# Changes to a nanobody against a cupin domain-containing protein

The target is a cupin domain-containing protein from Acidobacteriota.

Target sequence: MSSLPRLYQWDEIALEKVTEMVARKVVVGDREMLAQVYLKQGTLVPLHEHESEQMTYVLQGALRFLVDGEELTVREGEVLRIPGHRAHQVVALEDTFVLGVFSPVRNAVTA

Starting nanobody, numbered sequentially along the chain: DVQLQASGGGSVQAGGSLRLSCVASQNISRLGLMGWYRQVPGSQRERVALIFDDITSYAGSVEGRFTISRDNAKNSIYLQMNNLKPEDSAVYYCRAINLLSYWGQGTQVTVSS

In silico complex, binder last:
């Protein structure tokens, strides 16, 4: 990546429809990435893990996480931090819009 | 600082139509999620419609009757409301969501039987 500052506008970033139920826009830095993710109600992101530490900030809606055998519901205005390599599963309880933050950069983002 | 100005409310007979408008003081392309909410006295605001790029979402009670749209050139979103019912009567608010949540002033919609 260039060492120069870059200004991004979300409307100019292409929307990727990952599945019929998940769409996203991503901005990728050298060490982190931001993702705007829309999940339709009922979306199941199966149990998975990744190197990146994840912070999930719910901007609208609600997500149910299963992490370390516990269910955690993350609602509008709340942030869940998941350390790297920690397995988690996610269900969208309603149509949900989130800002995801990942460090280091991740190859695929669904939630 | 983002300011949102909603307009287009009014009184209409059941079965009629209205079109709400919401103009933003800043470029809406910098905003992530926009939408319409409504509130009747004594209740919490409820989601009516959301727009994220070309993805739209509707409350079940309005799906098929309401259409949300966006016009970046006019810094505006719209809510076309068709086949209105008395239960659609409420104050309607537009909202923009990024890291902060911004609300417009409400516009009253009244649907008579």
């Amino acid at each position: 990546m260039s060492s120069l500052p870059r200004l991004y506008q979300w409307d100019e970033i292409a929307l990727e429809k990952v599945t019929e139920m998940v769409a996203r826009k991503v901005v990728v830095g050298d060490r982190e990435m931001l993702a705007q993710v829309y999940l339709k109600q009922g979306t199941l992101v199966p149990l998975h893990e990744h190197e990146s530490e994840q912070m999930t900030y719910v901007l609208q809606g609600a997500l149910r996480f299963l992490v370390d055998g516990e269910e955690l519901t993350v609602r509008e205005g709340e942030v869940l931090r998941i350390p790297g390599h920690r397995a988690h599963q996610v269900v969208a309880l309603e149509d949900t819009f989130v800002l995801g933050v990942f460090s280091p950069v991740r190859n695929a983002v669904t939630a | 600082d983002v300011q949102l100005q909603a307009s287009g409310g009014g009184s209409v007979q059941a079965g009629g139509s209205l079109r709400l408008s919401c103009v933003a003081s800043q470029n809406i392309s910098r905003l992530g999620l926009m939408g319409w909410y409504r509130q009747v006295p004594g209740s919490q605001r409820e989601r009516v419609a959301l727009i994220f790029d070309d993805i739209t979402s509707y409350a079940g009670s309005v799906e098929g009757r309401f259409t949300i749209s966006r016009d970046n050139a006019k810094n505006s979103i719209y809510l076309q409301m068709n086949n209105l019912k008395p239960e659609d009567s409420a104050v309607y608010y537009c909202r923009a969501i990024n890291l902060l949540s911004y609300w417009g002033q409400g516009t009253q919609v009244t649907v008579s039987s």

Every structure and binding outcome here comes from computation, with nothing measured.

## Leu33Tyr

Against this target, Leu33Tyr is predicted to be strongly unfavorable. In the starting design, our first parent, Leu33 of CDR1 rests against the target's Gln60 and Phe97. The candidate has no reliable docked structure, so we can only infer that a long, hydroxyl-tipped ring fits this space poorly. Leucine stays.

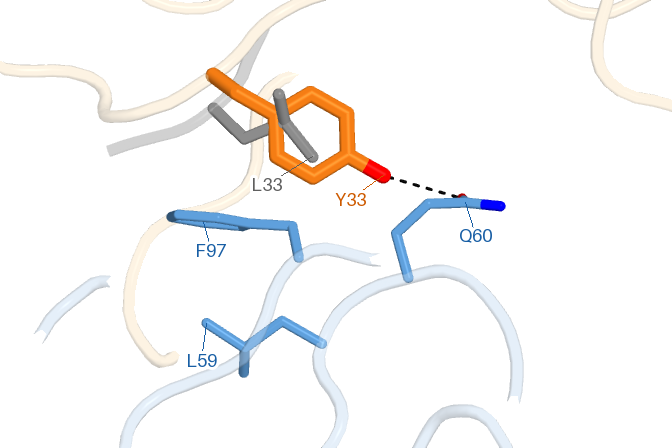
Leu33Tyr beside Leu59, Gln60 and Phe97, with the old side chain gray, the new one orange and target residues blue. Dashes in these pictures mark polar contacts in a single prediction; a bond that most other predictions lack is treated as absent in the text.

## Ile97Leu

Per the model, Ile97Leu probably lowers affinity. Both side chains at this CDR3 position pack against the target's Leu59, so the contacts don't explain the loss. Isoleucine's branch near the backbone may hold the loop in a better shape, and the parent keeps it.

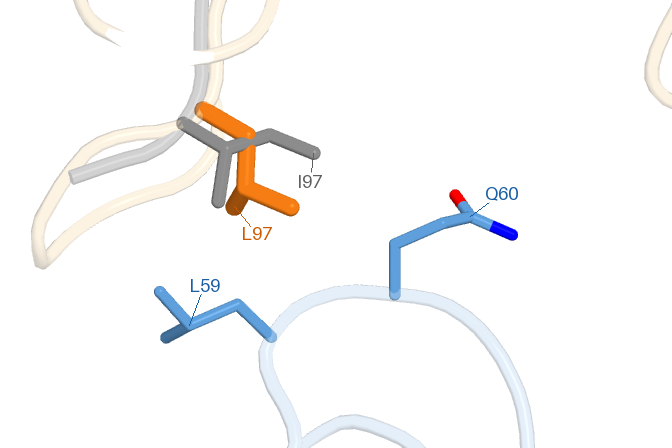
Ile97Leu with the target's Leu59 and Gln60.

## Ile55Asn

For Ile55Asn, predicted binding is much lower. Ile55 in CDR2 lies against the target's Leu15, Lys17 and Tyr38, which can offer it a largely nonpolar surface. The candidate cannot be placed with confidence, but a polar amide would plausibly cover that patch poorly. The change is dropped.

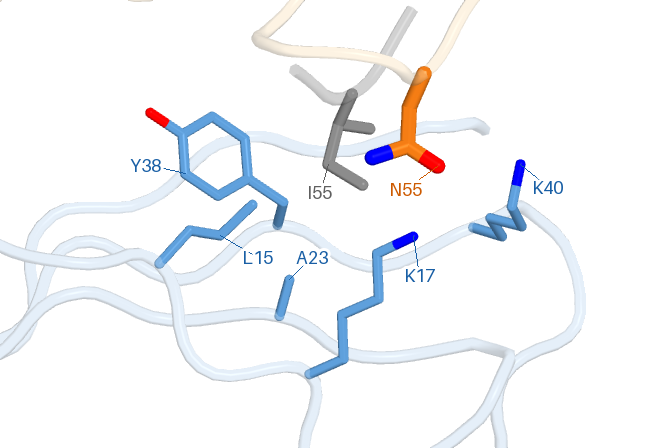
Ile55Asn near the target's Leu15, Lys17 and Tyr38.

## Phe52Tyr/Leu99Glu

With Phe52Tyr/Leu99Glu, modelled binding goes up. Phe52 in CDR2 sits among the target's Leu15, Lys25, Tyr38 and Phe97. Tyrosine gives up Lys25, keeps the rest, and adds packing and a hydrogen bond to Gln36. In CDR3, Leu99 leaned on the target's Tyr57, whereas glutamate only grazes Tyr57 and Leu59.

A ring that keeps its nonpolar neighbors while finding a polar partner is an attractive explanation, though the two changes cannot be separated. Both pass into the new parent.

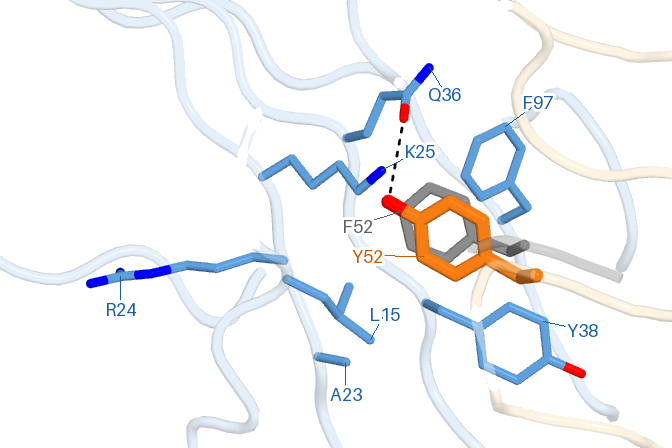
Phe52Tyr among the target's Leu15, Lys25, Gln36, Tyr38 and Phe97.

## Ser29Gly

The computed binding outlook for Ser29Gly is likely neutral. The parent's Ser29, in CDR1, packs against and hydrogen-bonds to the target's Asp11, while glycine just brushes Trp10 and Asp11. Meanwhile the backbone of the binder's Glu99 picks up a hydrogen bond to the target's Tyr57. Either that compensates or the serine contributes little. The parent is unchanged.

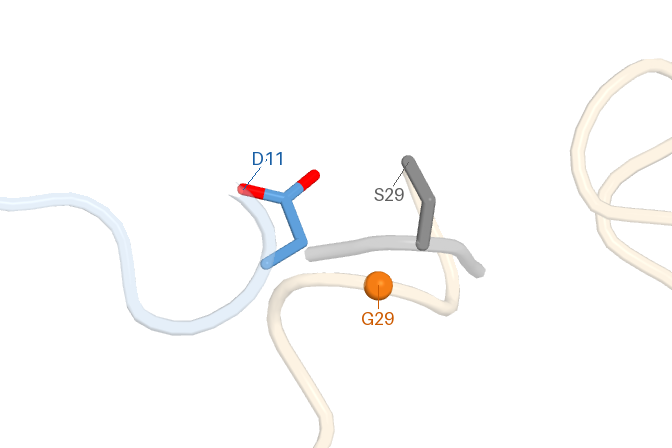
Ser29Gly next to the target's Asp11.

## Ser57Tyr/Glu99Asp

Should Ser57Tyr/Glu99Asp be made, recognition of the target is expected to deteriorate sharply. Ser57 in CDR2 hydrogen-bonds to the target's Asp95, while the binder's Glu99 is peripheral. No dependable complex emerges. I suspect the large ring replacing a small hydrogen-bond donor, but the shortened acid may also matter. Neither is kept.

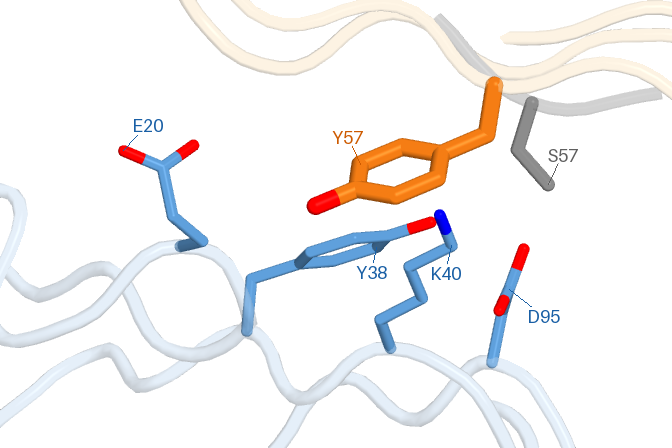
Ser57Tyr near the target's Tyr38, Lys40 and Asp95.

## Arg30Asn/Tyr52Asp

Arg30Asn/Tyr52Asp is computed to be highly unfavorable. Arg30 in CDR1 hydrogen-bonds to the target's Gln9 and rests on Asp11, and asparagine has much less reach. Aspartate at binder position 52 removes the ring and would put a charge beside the target's Leu15 and Phe97. Either could explain why the candidate finds no convincing pose, and we discard it.

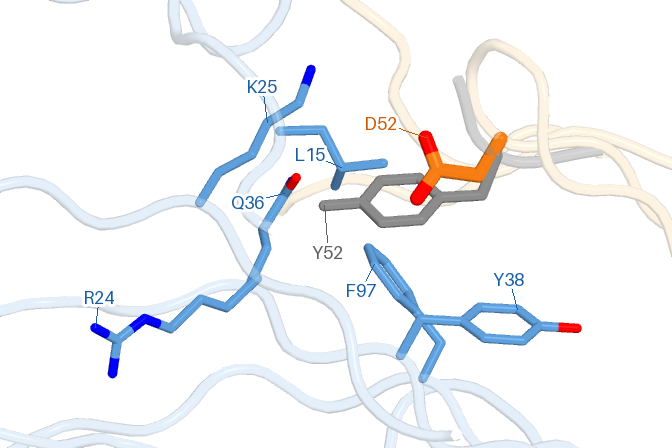
Tyr52Asp laid onto the parent's pose, with the target's Leu15, Gln36, Tyr38 and Phe97.

## Asp53Asn/Ile55Val

According to the model, Asp53Asn/Ile55Val probably weakens affinity a great deal. In the parent's CDR2, Asp53 touches the target's Leu15 and forms a salt bridge with Lys25, while Ile55 covers Leu15 and Tyr38. Asparagine removes the charge and valine trims the nonpolar surface. The docking becomes uncertain, so I can't apportion the loss. The parent stands.

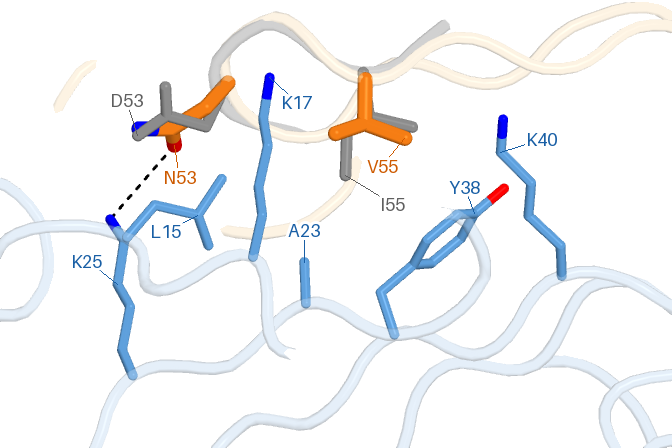
Asp53Asn/Ile55Val with the target's Leu15, Lys17, Lys25 and Tyr38.

## Leu33Phe/Leu50Phe/Asp54Gln

For Leu33Phe/Leu50Phe/Asp54Gln, binding is predicted to be lower. Phe33 keeps the target's Gln60 and Phe97 but loses the contact leucine makes with Tyr38 in this parent. In CDR2, Leu50 scarcely reached the target's Tyr38 and Gln60, whereas Phe50 packs on Tyr38 and Asp95. Gln54 gives up aspartate's salt bridge to the target's Lys17 and merely skims Leu15.

The binder's Ile97 also comes away from the target's Phe97. The losses presumably outweigh any new packing, and the set is not adopted.

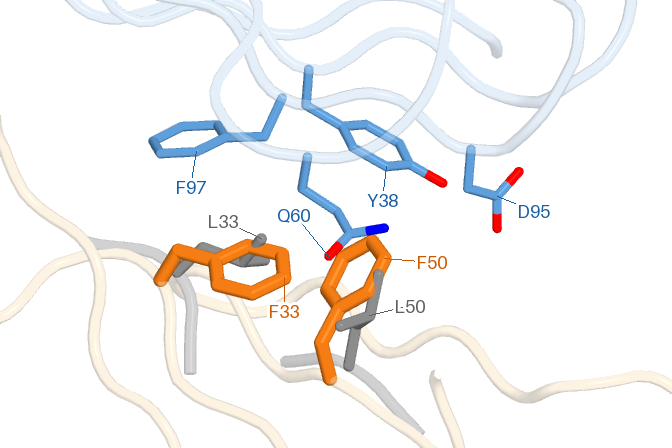
Leu33Phe and Leu50Phe with the target's Tyr38, Gln60, Asp95 and Phe97.

## Arg30Ser/Tyr52Phe

Computed binding falls steeply with Arg30Ser/Tyr52Phe. Ser30 loses arginine's hold on the target's Gln9 and Asp11 and only grazes Trp10. Phe52 still packs against Leu15, Tyr38 and Phe97, but the contact and hydrogen bond with Gln36 disappear. Each change removes a polar link, and either or both may be responsible. We keep Arg30 and Tyr52.

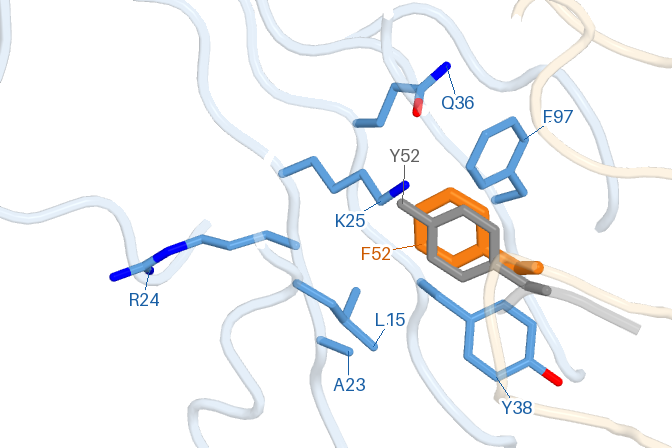
Tyr52Phe with the target's Leu15, Gln36, Tyr38 and Phe97.

## Arg30Tyr/Leu33Ile

The predicted outlook for Arg30Tyr/Leu33Ile is strongly negative. Tyr30 preserves a hydrogen bond to the target's Gln9 and packs against it, but leaves Asp11. Ile33 retains only Phe97, losing the target's Tyr38 and Gln60.

Elsewhere, the binder's Asp53 gains packing on Lys25 and its Glu99 backbone bonds to Tyr57, without rescuing the candidate. The positive charge near Asp11, leucine's shape, or both may be what is missed. The parent remains.

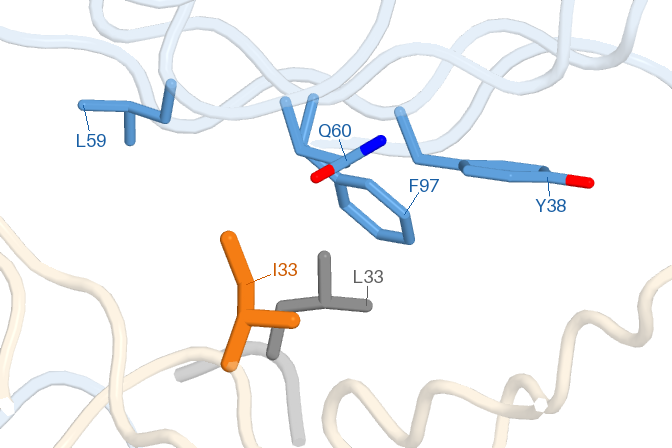
Leu33Ile with the target's Tyr38, Gln60 and Phe97.

## Leu31Phe/Gly32Trp/Leu50Phe

If Leu31Phe/Gly32Trp/Leu50Phe is made, modelled recognition improves greatly. Gly32 in CDR1 hardly reached the target's Gln36, but tryptophan packs against Trp10, Gln36, Leu59, Phe97 and Leu99 of the target. Phe50 turns a glancing approach into packing on Tyr38, Gln60 and Asp95. Binder position 31 makes no lasting contact before or after.

There are costs: the binder's Leu33 loses Tyr38, Arg95 its hydrogen bond to Gln60, and Ile97 its contact with Phe97. An indole covering a mostly hydrophobic patch that glycine left open is my favored explanation, though no candidate isolates it. All three changes enter the new parent.

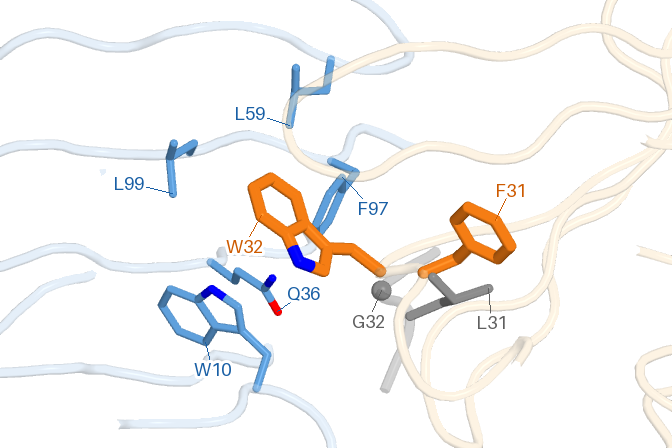
Gly32Trp and Leu31Phe with the target's Trp10, Gln36, Leu59, Phe97 and Leu99.

## Tyr52Pro/Ser57Arg

Tyr52Pro/Ser57Arg is predicted to be very unfavorable, and no trustworthy pose results. Proline removes the ring lying on the target's Leu15, Tyr38 and Phe97, along with its bond to Gln36, and may distort CDR2. Arginine could in principle pair with the target's Asp95, but is far longer than the serine already bonded there. Both are set aside.

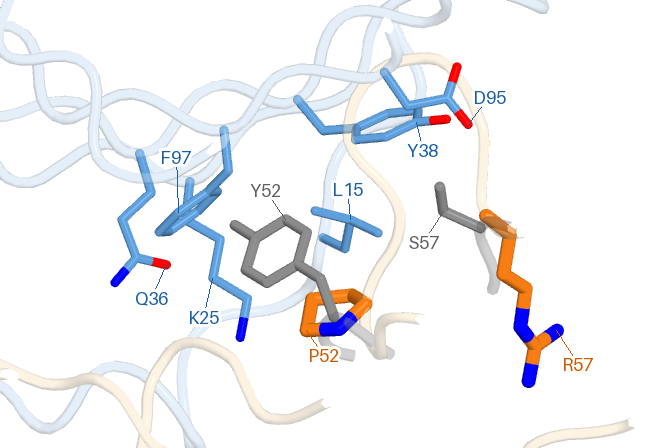
Tyr52Pro/Ser57Arg laid onto the parent's pose, with the target's Leu15, Gln36, Tyr38, Asp95 and Phe97.

## Leu33Trp

The model suggests Leu33Trp lowers affinity substantially. Leu33 now packs only on the target's Phe97, and tryptophan reaches both Phe97 and Gln60, so the contacts alone don't account for the drop. Taken with the tyrosine, phenylalanine and isoleucine candidates, it suggests a site that needs leucine's particular shape. Leucine is retained.

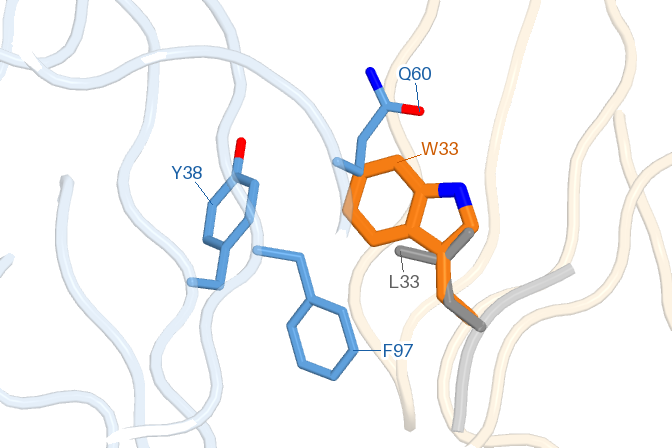
Leu33Trp with the target's Tyr38, Gln60 and Phe97.

## Trp32Phe/Tyr52Leu/Leu100Asn

For Trp32Phe/Tyr52Leu/Leu100Asn, expected binding is far lower, and the binder's placement is unresolved. Phenylalanine offers less surface to the target's Trp10, Leu59 and Phe97, and Leu52 cannot hydrogen-bond to Gln36. Leu100 in CDR3 had no persistent target contact. Shrinking both aromatics is the likeliest cause, though an indirect effect of Asn100 is possible. None goes forward.

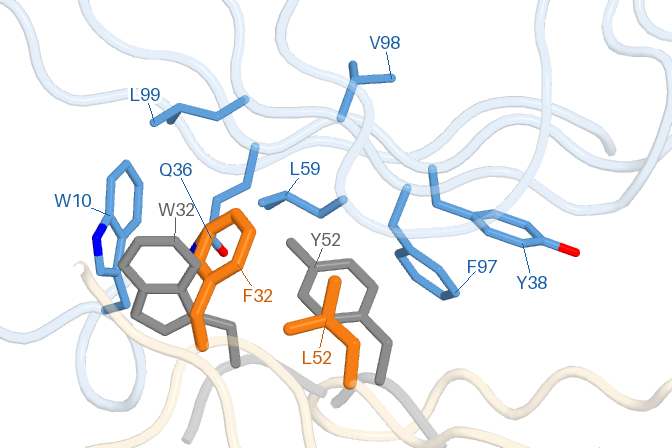
Trp32Phe and Tyr52Leu with the target's Trp10, Gln36, Tyr38, Leu59 and Phe97.

## Ser29Arg

With Ser29Arg, predicted binding rises. Arginine still packs on the target's Asp11 and replaces serine's hydrogen bond with a salt bridge. This change stands alone, so the credit is its own. Since glycine made little difference earlier, I infer that serine offered little and the complementary charge adds something useful. This candidate becomes the parent.

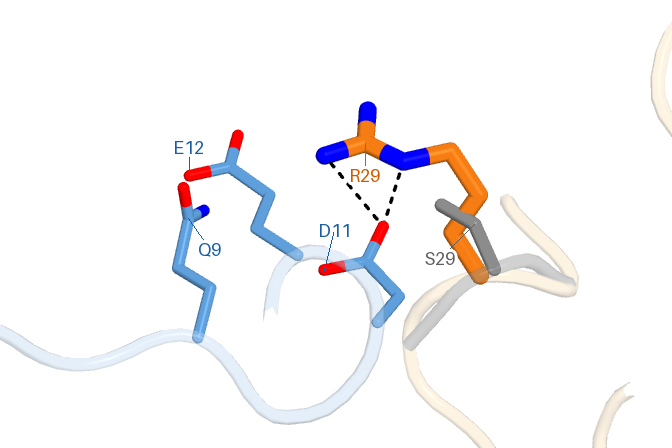
Ser29Arg with the target's Gln9, Asp11 and Glu12.

## Leu33Pro/Tyr52Leu/Ser57Asn

For Leu33Pro/Tyr52Leu/Ser57Asn, the modelled outlook is decidedly negative. The changes disturb Leu33's packing on the target's Phe97, Tyr52's packing and bond to Gln36, and Ser57's bond to Asp95. Proline also constrains the CDR1 backbone. With no credible complex to inspect, we can't single out a cause, and the parent is kept.

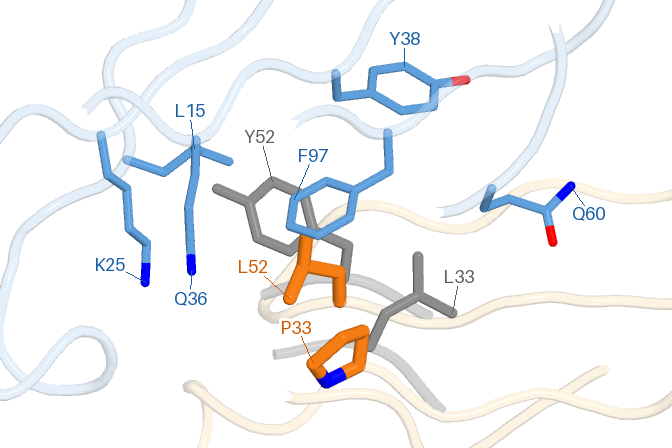
Leu33Pro and Tyr52Leu laid onto the parent's pose, with the target's Leu15, Gln36, Tyr38, Gln60 and Phe97.

## The final design

The best design carries Ser29Arg/Leu31Phe/Gly32Trp/Leu50Phe/Phe52Tyr/Leu99Glu. It is predicted to bind far better than the start, and its interface is modelled with confidence.

Final sequence: DVQLQASGGGSVQAGGSLRLSCVASQNIRRFWLMGWYRQVPGSQRERVAFIYDDITSYAGSVEGRFTISRDNAKNSIYLQMNNLKPEDSAVYYCRAINELSYWGQGTQVTVSS

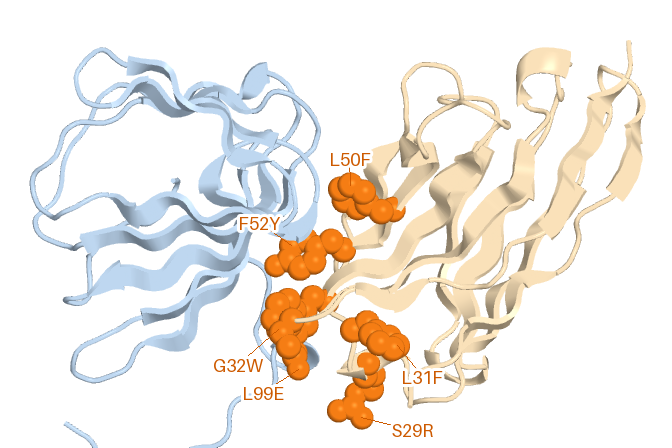
The final complex, with the target pale blue, the binder pale orange and side chains that differ from the start as orange spheres.

## What this target wants from a binder

The predictions favor aromatic side chains over the target's exposed strands. Binder Trp32 covers Trp10, Gln36, Leu59 and Phe97. Tyr52 lies on Leu15, Tyr38 and Phe97 while bonding to Gln36, and Phe50 meets Tyr38, Gln60 and Asp95. All arrived alongside other changes, so their individual worth is uncertain.

Around them, the model prefers specific aliphatic shapes in the binder: Leu33 against Phe97, Ile55 against Leu15, Lys17 and Tyr38, and Ile97 against Leu59.

The favored polar residues complement the target's own. Binder Arg29 pairs with Asp11, Asp53 with Lys25, Asp54 with Lys17 and Arg95 with Glu76. Ser57 hydrogen-bonds to the target's Asp95, while Arg95 and framework Tyr37 bond to Gln60.

The predictions argue most directly against large rings at binder position 33, asparagine at 55 and leucine at 97. With less certainty, since these changes came in combinations, they also discourage replacing Arg30, shrinking Trp32 or Tyr52, enlarging Ser57, and neutralizing Asp53 or Asp54.